# Fitting a nanobody to the helices of prefoldin subunit alpha

A leucine sits on a helix of prefoldin subunit alpha, its oily side chain one turn from a polar asparagine and next door to a charged arginine. What should a nanobody offer to such mixed company?

The target sequence is: MNEKEDVQKKIMEFQILDNNLKMLQERAEMVNQRLEDMHRTKVAIEDLKTTKPNKALIPLGSGNFVYGGIENCEDIIVSVGSDVVIKKKREKAIEVLDVRIKELESNLNTILRQSSAFVMQLEKIQQELESLQK

The starting nanobody is: QVQLQESGGGLVQPGGSLRLSCAASGSSFYLNLMGWYRQAPGKQREPVAISNPFEDAVYAEPVKGRFTISRDNAQNKVYLQMNSLKPEDTAVYYCWLRNILSRAQSWGQGTQVTVSS

Structure prediction before any mutation:
Amino acid sequence: MNEKEDVQKKIMEFQILDNNLKMLQERAEMVNQRLEDMHRTKVAIEDLKTTKPNKALIPLGSGNFVYGGIENCEDIIVSVGSDVVIKKKREKAIEVLDVRIKELESNLNTILRQSSAFVMQLEKIQQELESLQK
Amino acid sequence: QVQLQESGGGLVQPGGSLRLSCAASGSSFYLNLMGWYRQAPGKQREPVAISNPFEDAVYAEPVKGRFTISRDNAQNKVYLQMNSLKPEDTAVYYCWLRNILSRAQSWGQGTQVTVSS
Repeated sequence: MNEKEDVQKKIMEFQILDNNLKMLQERAEMVNQRLEDMHRTKVAIEDLKTTKPNKALIPLGSGNFVYGGIENCEDIIVSVGSDVVIKKKREKAIEVLDVRIKELESNLNTILRQSSAFVMQLEKIQQELESLQK
Repeated sequence: QVQLQESGGGLVQPGGSLRLSCAASGSSFYLNLMGWYRQAPGKQREPVAISNPFEDAVYAEPVKGRFTISRDNAQNKVYLQMNSLKPEDTAVYYCWLRNILSRAQSWGQGTQVTVSS
């Protein structure tokens, strides 16, 4: 009775930790995608410094576009959340992106640290279960 | 397919130090957990230390304060500095890698560490 209850408890604990690890991996993937997007945005803003404006495709919706010209490459309209935007010079816009990139990197590090801890706990429980089943 | 090659094992006296090295090939180092497991004679393989790409690490309790894991992401290498070694640390040490996105795992061949007078 007591040994059977202990095995069932460990199996449940393993399943909970394995589900948590899967959720952390999904969160890591989402954060990494946002990091890649922000890095691409940063490169695009830096390229405006050296690339003369030419034609741009302006979306009209439903996959349709019109040609437009870029009038001002020095000012970037930066979102600060809650549908609020502010105008920043190109270099200041890059500073805003760098802060956001650092925040996402910190979040990813937290996720990866939690993942490492769960991996260690899962391996310990798996070894205990294998020992009991011998 | 990721290949792992360990080095640096050997025989050392109690209280001594060793540094293990592991080189990874065939994969991006960025989103890989890397670390070390060990297997003592007659025992199951157990985790020792796990490092992430941001140089943060998790350690098993028996080695906290004595072992330090580090990584060189540019060379795709991970290291285990083992100080204040005890006879209980005698084991085959395996390099380990897990891709966080695909969950794929890879193991090295192992390197023997023996702590004996």

That leucine is the target's L112. Residues are numbered sequentially along each chain, without an antibody numbering scheme. Every structure and binding verdict here is a computed prediction, and no experiment stands behind any of them. Each mutant is made from the working design, the best so far, and compared with it. We begin with the starting nanobody, which cannot be placed reliably on the target.

## The three binding loops

What happens with L33Q/Y59W/I100L, one replacement in each of the binder's CDR loops? Predicted binding is essentially unchanged. Neither version settles into a dependable position, so there are no contacts to interpret, and we keep the starting sequence.

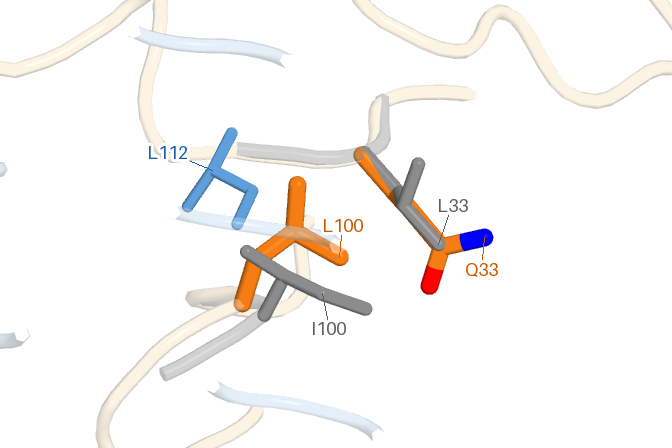
I100L and L33Q are shown near target L112, with the old binder laid onto the new pose, old side chains in gray, new ones in orange and the target in blue. Throughout, dashed lines are the polar contacts of just the one model drawn; the description keeps to bonds found in a majority of the models.

And R98Y, alone in CDR3? This mutant is a better predicted binder and becomes the working design. The nanobody now takes up a definite position, with its Y98 hydrogen-bonded to the target's Q25. Plausibly, a firm ring with a polar tip suits this partly hydrophobic surface better than a flexible, charged arginine.

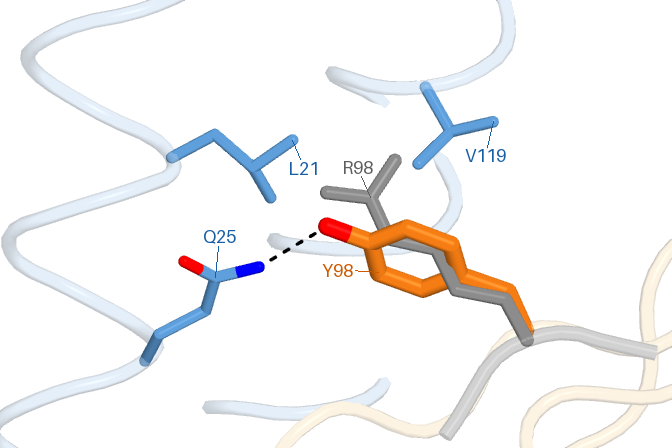
R98Y is shown with target L21, Q25 and V119.

## CDR2 beside the target's N109

How does N52D/P53T fare? It gives a poorer predicted binder. The binder's N52 hydrogen-bonds to target N109 and rests against target L112. Aspartate stays on the leucine but bonds to the backbone of target R113 instead, while threonine only grazes the leucine that P53 lay against. Elsewhere, binder L33 shifts from target L112 to S116, and binder Q44 leaves target Q127. Thinner cover over L112 may be the cost, though neither replacement is tested alone.

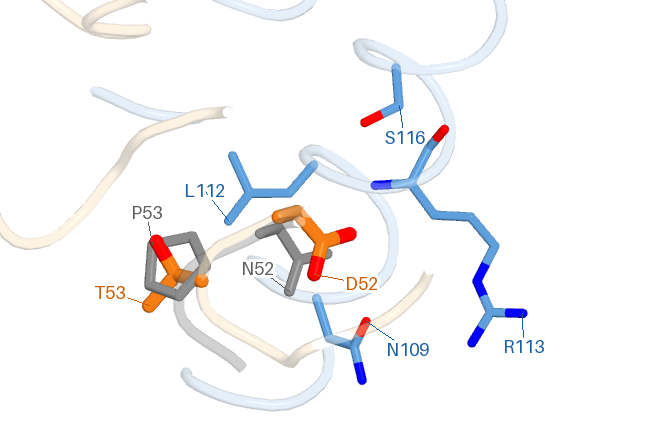
N52D/P53T appears beside target N109, L112, R113 and S116.

## CDR3 beside the target's Q25

What if R103G strips a side chain from CDR3? The mutant is about as good a predicted binder as the working design, which stays as it is. The binder's R103 lies along target Q25 and hydrogen-bonds to it, whereas glycine hardly reaches it. Apparently a visible hydrogen bond can add little, perhaps because water is an equally good partner.

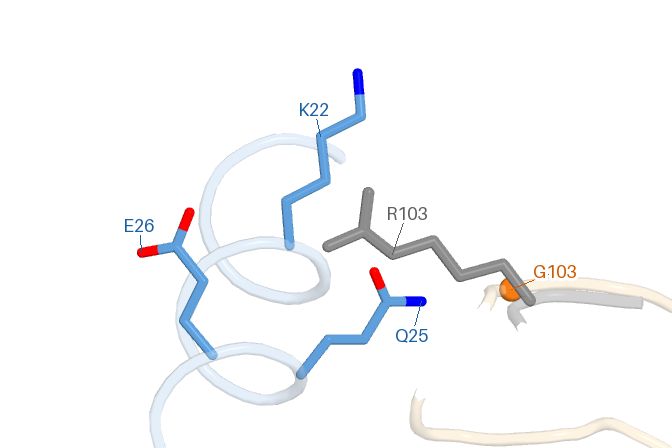
R103G is shown with target K22, Q25 and E26.

What about R103H at the same spot? Now we get a poorer predicted binder. In place of arginine's contacts with target Q25, there is no trustworthy arrangement of the complex. Since glycine is tolerated, losing arginine is unlikely to be the whole explanation. The short, rigid histidine may itself fit awkwardly.

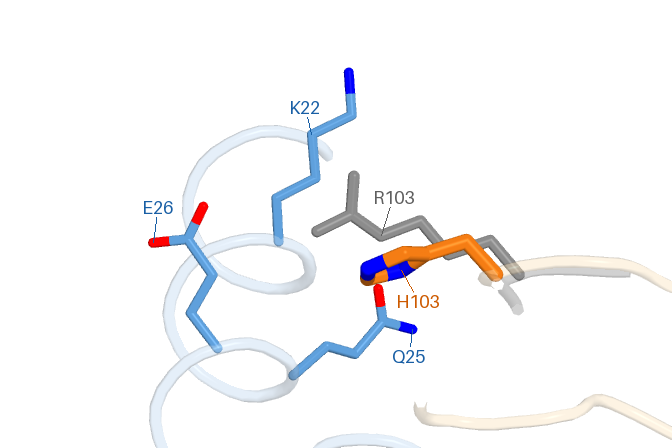
R103H appears near target K22, Q25 and E26.

## The aromatic residues and their neighbors

Suppose CDR1 gains a ring and CDR2 gives one up, as in L31Y/F54L? The result is a poorer predicted binder, with no reliable placement. In the working design, binder L31 touches target N32, and binder F54 spreads over target E105, L108, N109 and L112. A broad ring can cover neighboring helical turns in a way leucine may not, although the bulkier tyrosine could also be responsible.

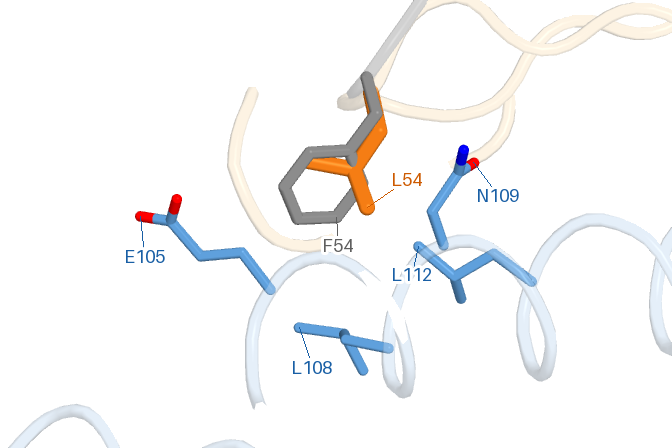
F54L is shown with target E105, L108, N109 and L112, the mutant laid onto the earlier design's pose.

What does an acid do in CDR3, with Y98E? It makes a far poorer predicted binder. The tyrosine's hydrogen bond to target Q25 gives way to a complex too uncertain to read. Glutamate and arginine can both form hydrogen bonds, yet neither yields a settled complex here, which suggests that tyrosine's shape or neutrality matters.

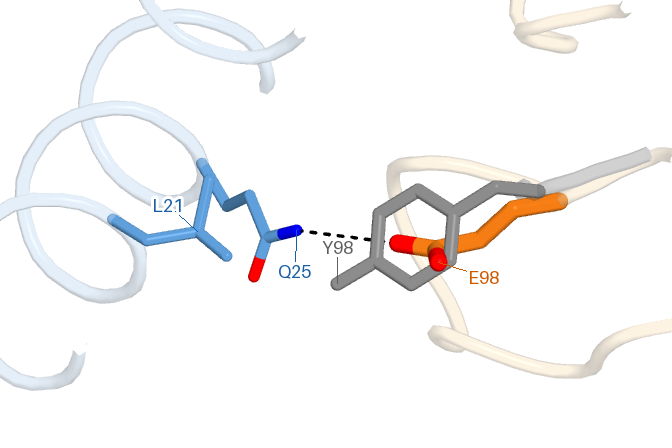
Y98E is shown beside target L21 and Q25.

Where does L33A/N52A/Y98R leave us? With a poorer predicted binder whose position is unresolved. The two alanines shorten binder side chains that touch target L112, and one also removes the amide that bonds to target N109. Arginine replaces the tyrosine that bonds to target Q25. That reversal of an earlier gain could be enough alone, so we learn little about the alanines.

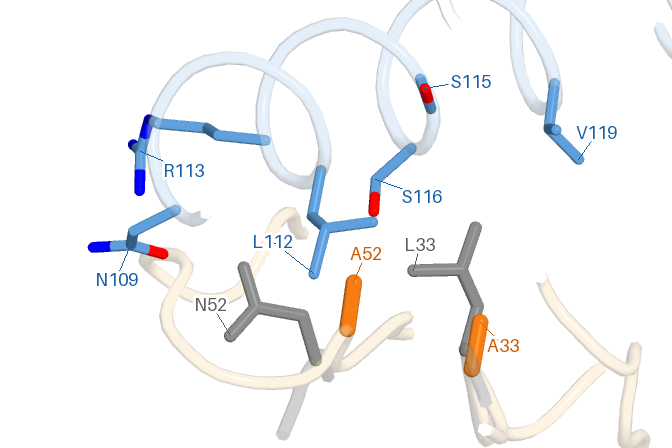
N52A and L33A appear with target N109, L112, R113, S115, S116 and V119, the mutant laid onto the earlier design's pose.

What would you expect from L31F/F54M? This is a much poorer predicted binder, and it finds no dependable seat. Both binder positions remain hydrophobic, but a ring replaces the leucine beside target N32, and a flexible chain replaces the ring over target L108 and L112. Shape seems to count as well as oiliness, at one position or both.

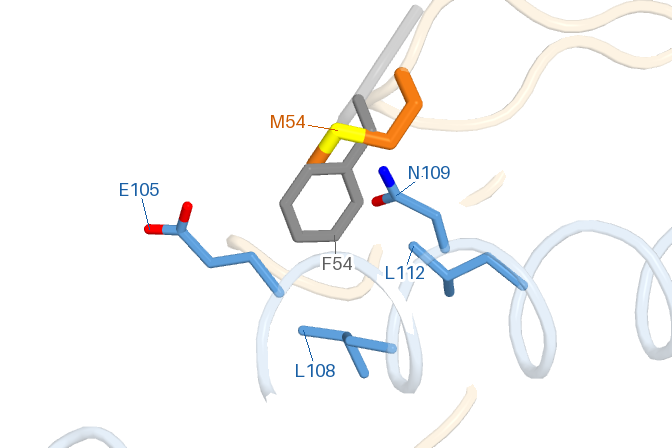
F54M is shown against target E105, L108, N109 and L112.

How about A57P/Y98F? The pair produces a far poorer predicted binder, with no clear docking position. In the working design, the backbone of binder A57 hydrogen-bonds to target R113, and binder Y98 to target Q25. Proline restricts the backbone and lacks an amide hydrogen, while phenylalanine lacks tyrosine's hydroxyl. Either change could account for the loss.

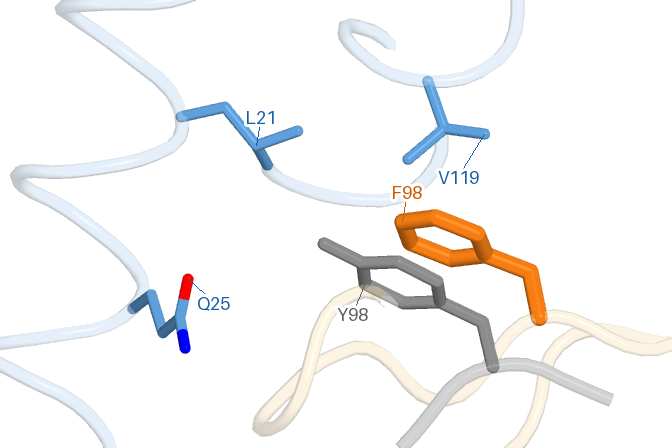
Y98F appears with target L21, Q25 and V119.

What follows from F54P/Y59W/I100R? A much poorer predicted binder emerges, and its contacts cannot be trusted. Binder Y59 only brushes target M120, but the other two positions are more involved: F54 covers the target patch from E105 to L112, and I100 lies against target Q25 and L112. Removing the ring and bringing a charge toward that leucine are both reasonable suspects, which this mutant cannot separate.

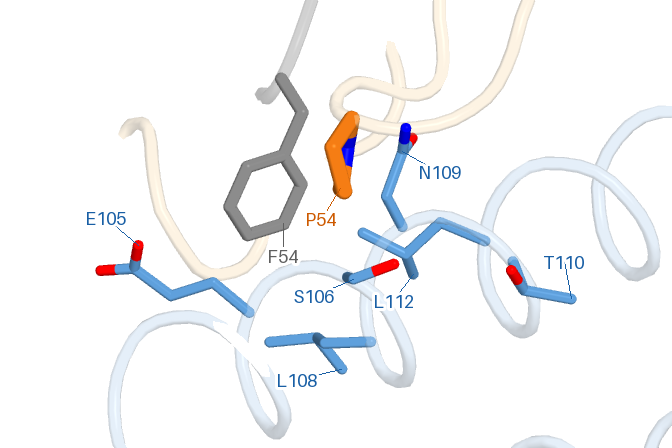
F54P is shown with target residues including E105, L108, N109 and L112, the mutant laid onto the earlier design's pose.

What of N52S, one polar side chain for another? Serine makes the nanobody a poorer predicted binder and leaves its placement in doubt. This time the cause lies at a single binder position. Serine may be too short to stand in for asparagine, though we cannot tell whether the bond to target N109 or the contact with target L112 matters more.

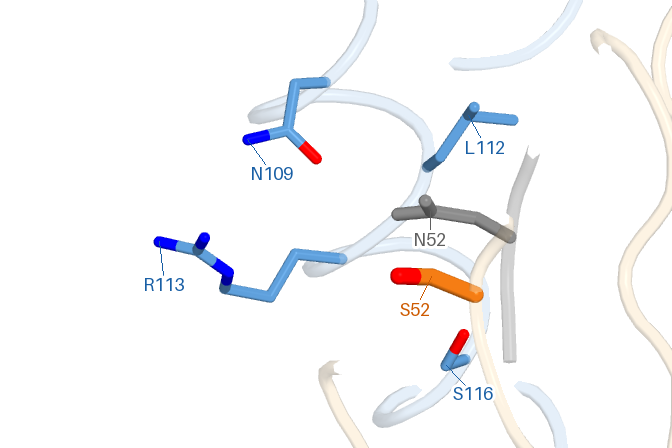
N52S is shown near target N109, L112, R113 and S116.

And if two rings are exchanged at once, in Y30V/F54M? The mutant is a far poorer predicted binder, lacking any well-defined fit. It gives up the binder's Y30, which leans on target N32, along with the ring over target L108 and L112. Every mutant that replaces F54 has lost ground, which points to that ring, but each also carries another replacement.

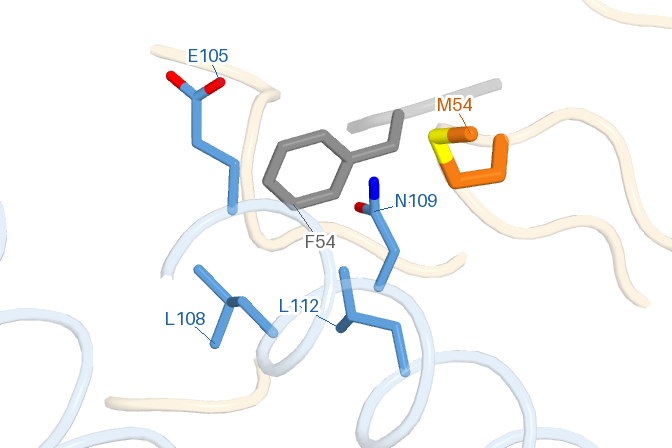
F54M appears beside target E105, L108, N109 and L112.

## Around the target's L112 and R113

What does A57G do by removing a single methyl group? It leaves a poorer predicted binder. The binder's backbone hydrogen bond to target R113 fades to a glancing touch. Binder V58 gains contact with target A117, and the backbone of binder I100 bonds to target Q25, but these evidently do not compensate. Glycine's extra freedom may loosen this stretch of CDR2.

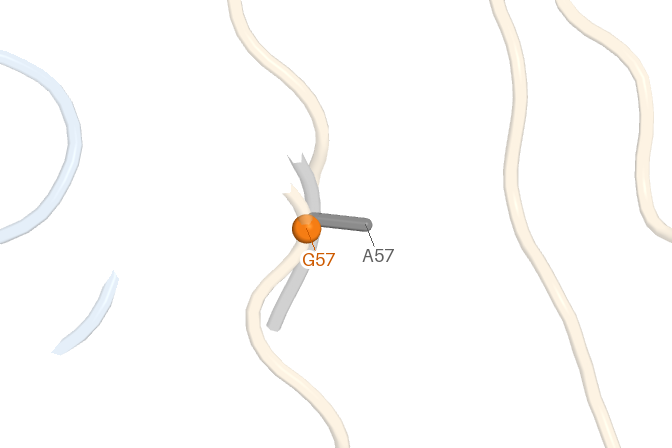
A57G is shown with no target residue close enough to be drawn.

How does the nanobody respond to A57T/I100V? It becomes a far better predicted binder, and both replacements pass into the working design. Locally, the contacts do not explain why: binder T57 has no consistent partner where alanine bonded to target R113, and binder V100 keeps target L112 but lets go of Q25.

The wider interface shifts, however. Binder L33 now meets target S116, binder Y98 meets target V119, and binder L101 meets target A28. Meanwhile binder I50 leaves target S116 and V119, and binder V58 leaves S116. The nanobody may be settling more comfortably across the helices, though neither replacement can claim the credit alone.

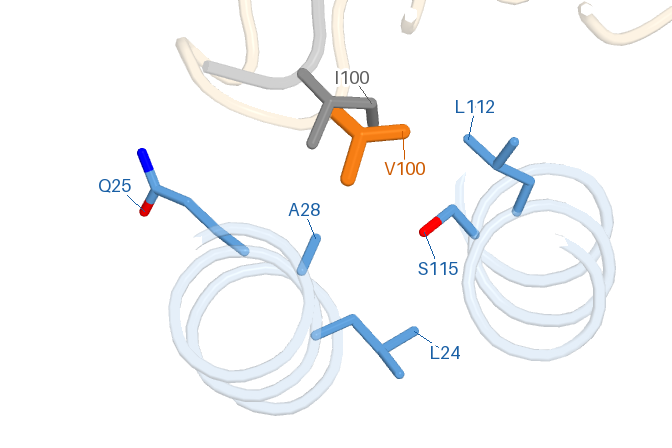
I100V is shown among target L24, Q25, A28, L112 and S115.

What comes of N32S/N52I/S102T in the binder? This mutant is a better predicted binder and takes over as the working design. Binder I52 gives up asparagine's hydrogen bond to target N109 and lies against both L112 and R113. The target's N109 finds new partners in the binder's P53 backbone and D56, which stops resting against target R113.

Binder position 32 has no lasting contact before or after, and position 102 only skims target Q25 in both versions. Isoleucine is therefore the likeliest contributor, although it is not tested alone. Its hydrocarbon should suit a leucine and the stem of an arginine, offering bulk that serine lacks without aspartate's charge.

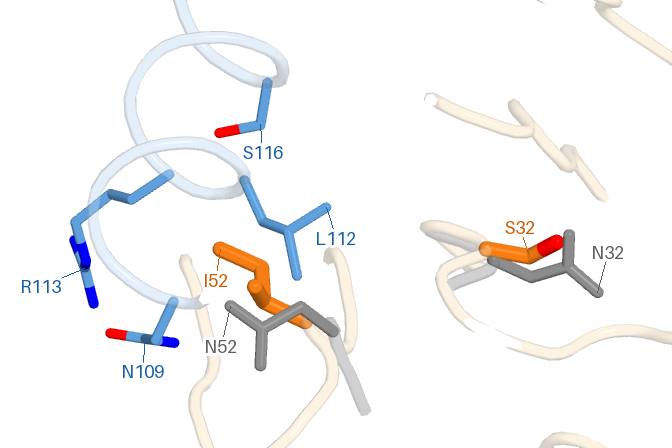
The binder's N52I and N32S appear with target N109, L112, R113 and S116.

## The whole interface

The best design carries N32S/N52I/A57T/R98Y/I100V/S102T. It is a far better predicted binder than the starting nanobody, and its interface is modelled with confidence.

Its sequence is: QVQLQESGGGLVQPGGSLRLSCAASGSSFYLSLMGWYRQAPGKQREPVAISIPFEDTVYAEPVKGRFTISRDNAQNKVYLQMNSLKPEDTAVYYCWLYNVLTRAQSWGQGTQVTVSS

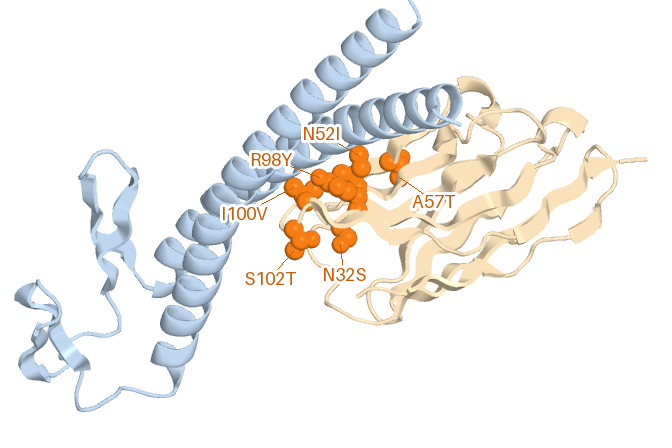
The whole final complex is shown with the target in pale blue, the binder in pale orange and the side chains that differ from the start as orange spheres.

So what does this target want? The predictions favor hydrophobic cover around its L112, supplied by the binder's I52, P53, F54 and V100, with the F54 ring reaching along the helix. Polar partners border that patch. Target N109 hydrogen-bonds to binder D56 and the P53 backbone, while target R113 forms a salt bridge with D56 and, in this design, a hydrogen bond with the T57 backbone.

Further along the helix, they favor tyrosine at binder position 98. It ends up beside binder W96 on target V119, without its earlier bond to Q25, so its ring may be the lasting asset. Binder I50 and P47 cover target M120, and the framework's R45 pairs with target E123, though no mutant tests these positions. On the other helix, binder Y30 and L31 meet target N32, while binder L101 and R103 engage target Q25. R103 also pairs with target D18, although glycine serves about as well where it is tested.

The predictions discourage a charge at binder position 98, serine at 52, glycine at 57 and histidine at 103. Less directly, they warn against giving up F54. Overall they favor well-fitting, uncharged side chains over the target's L112 and V119, with hydrogen bonds and salt bridges arranged around them.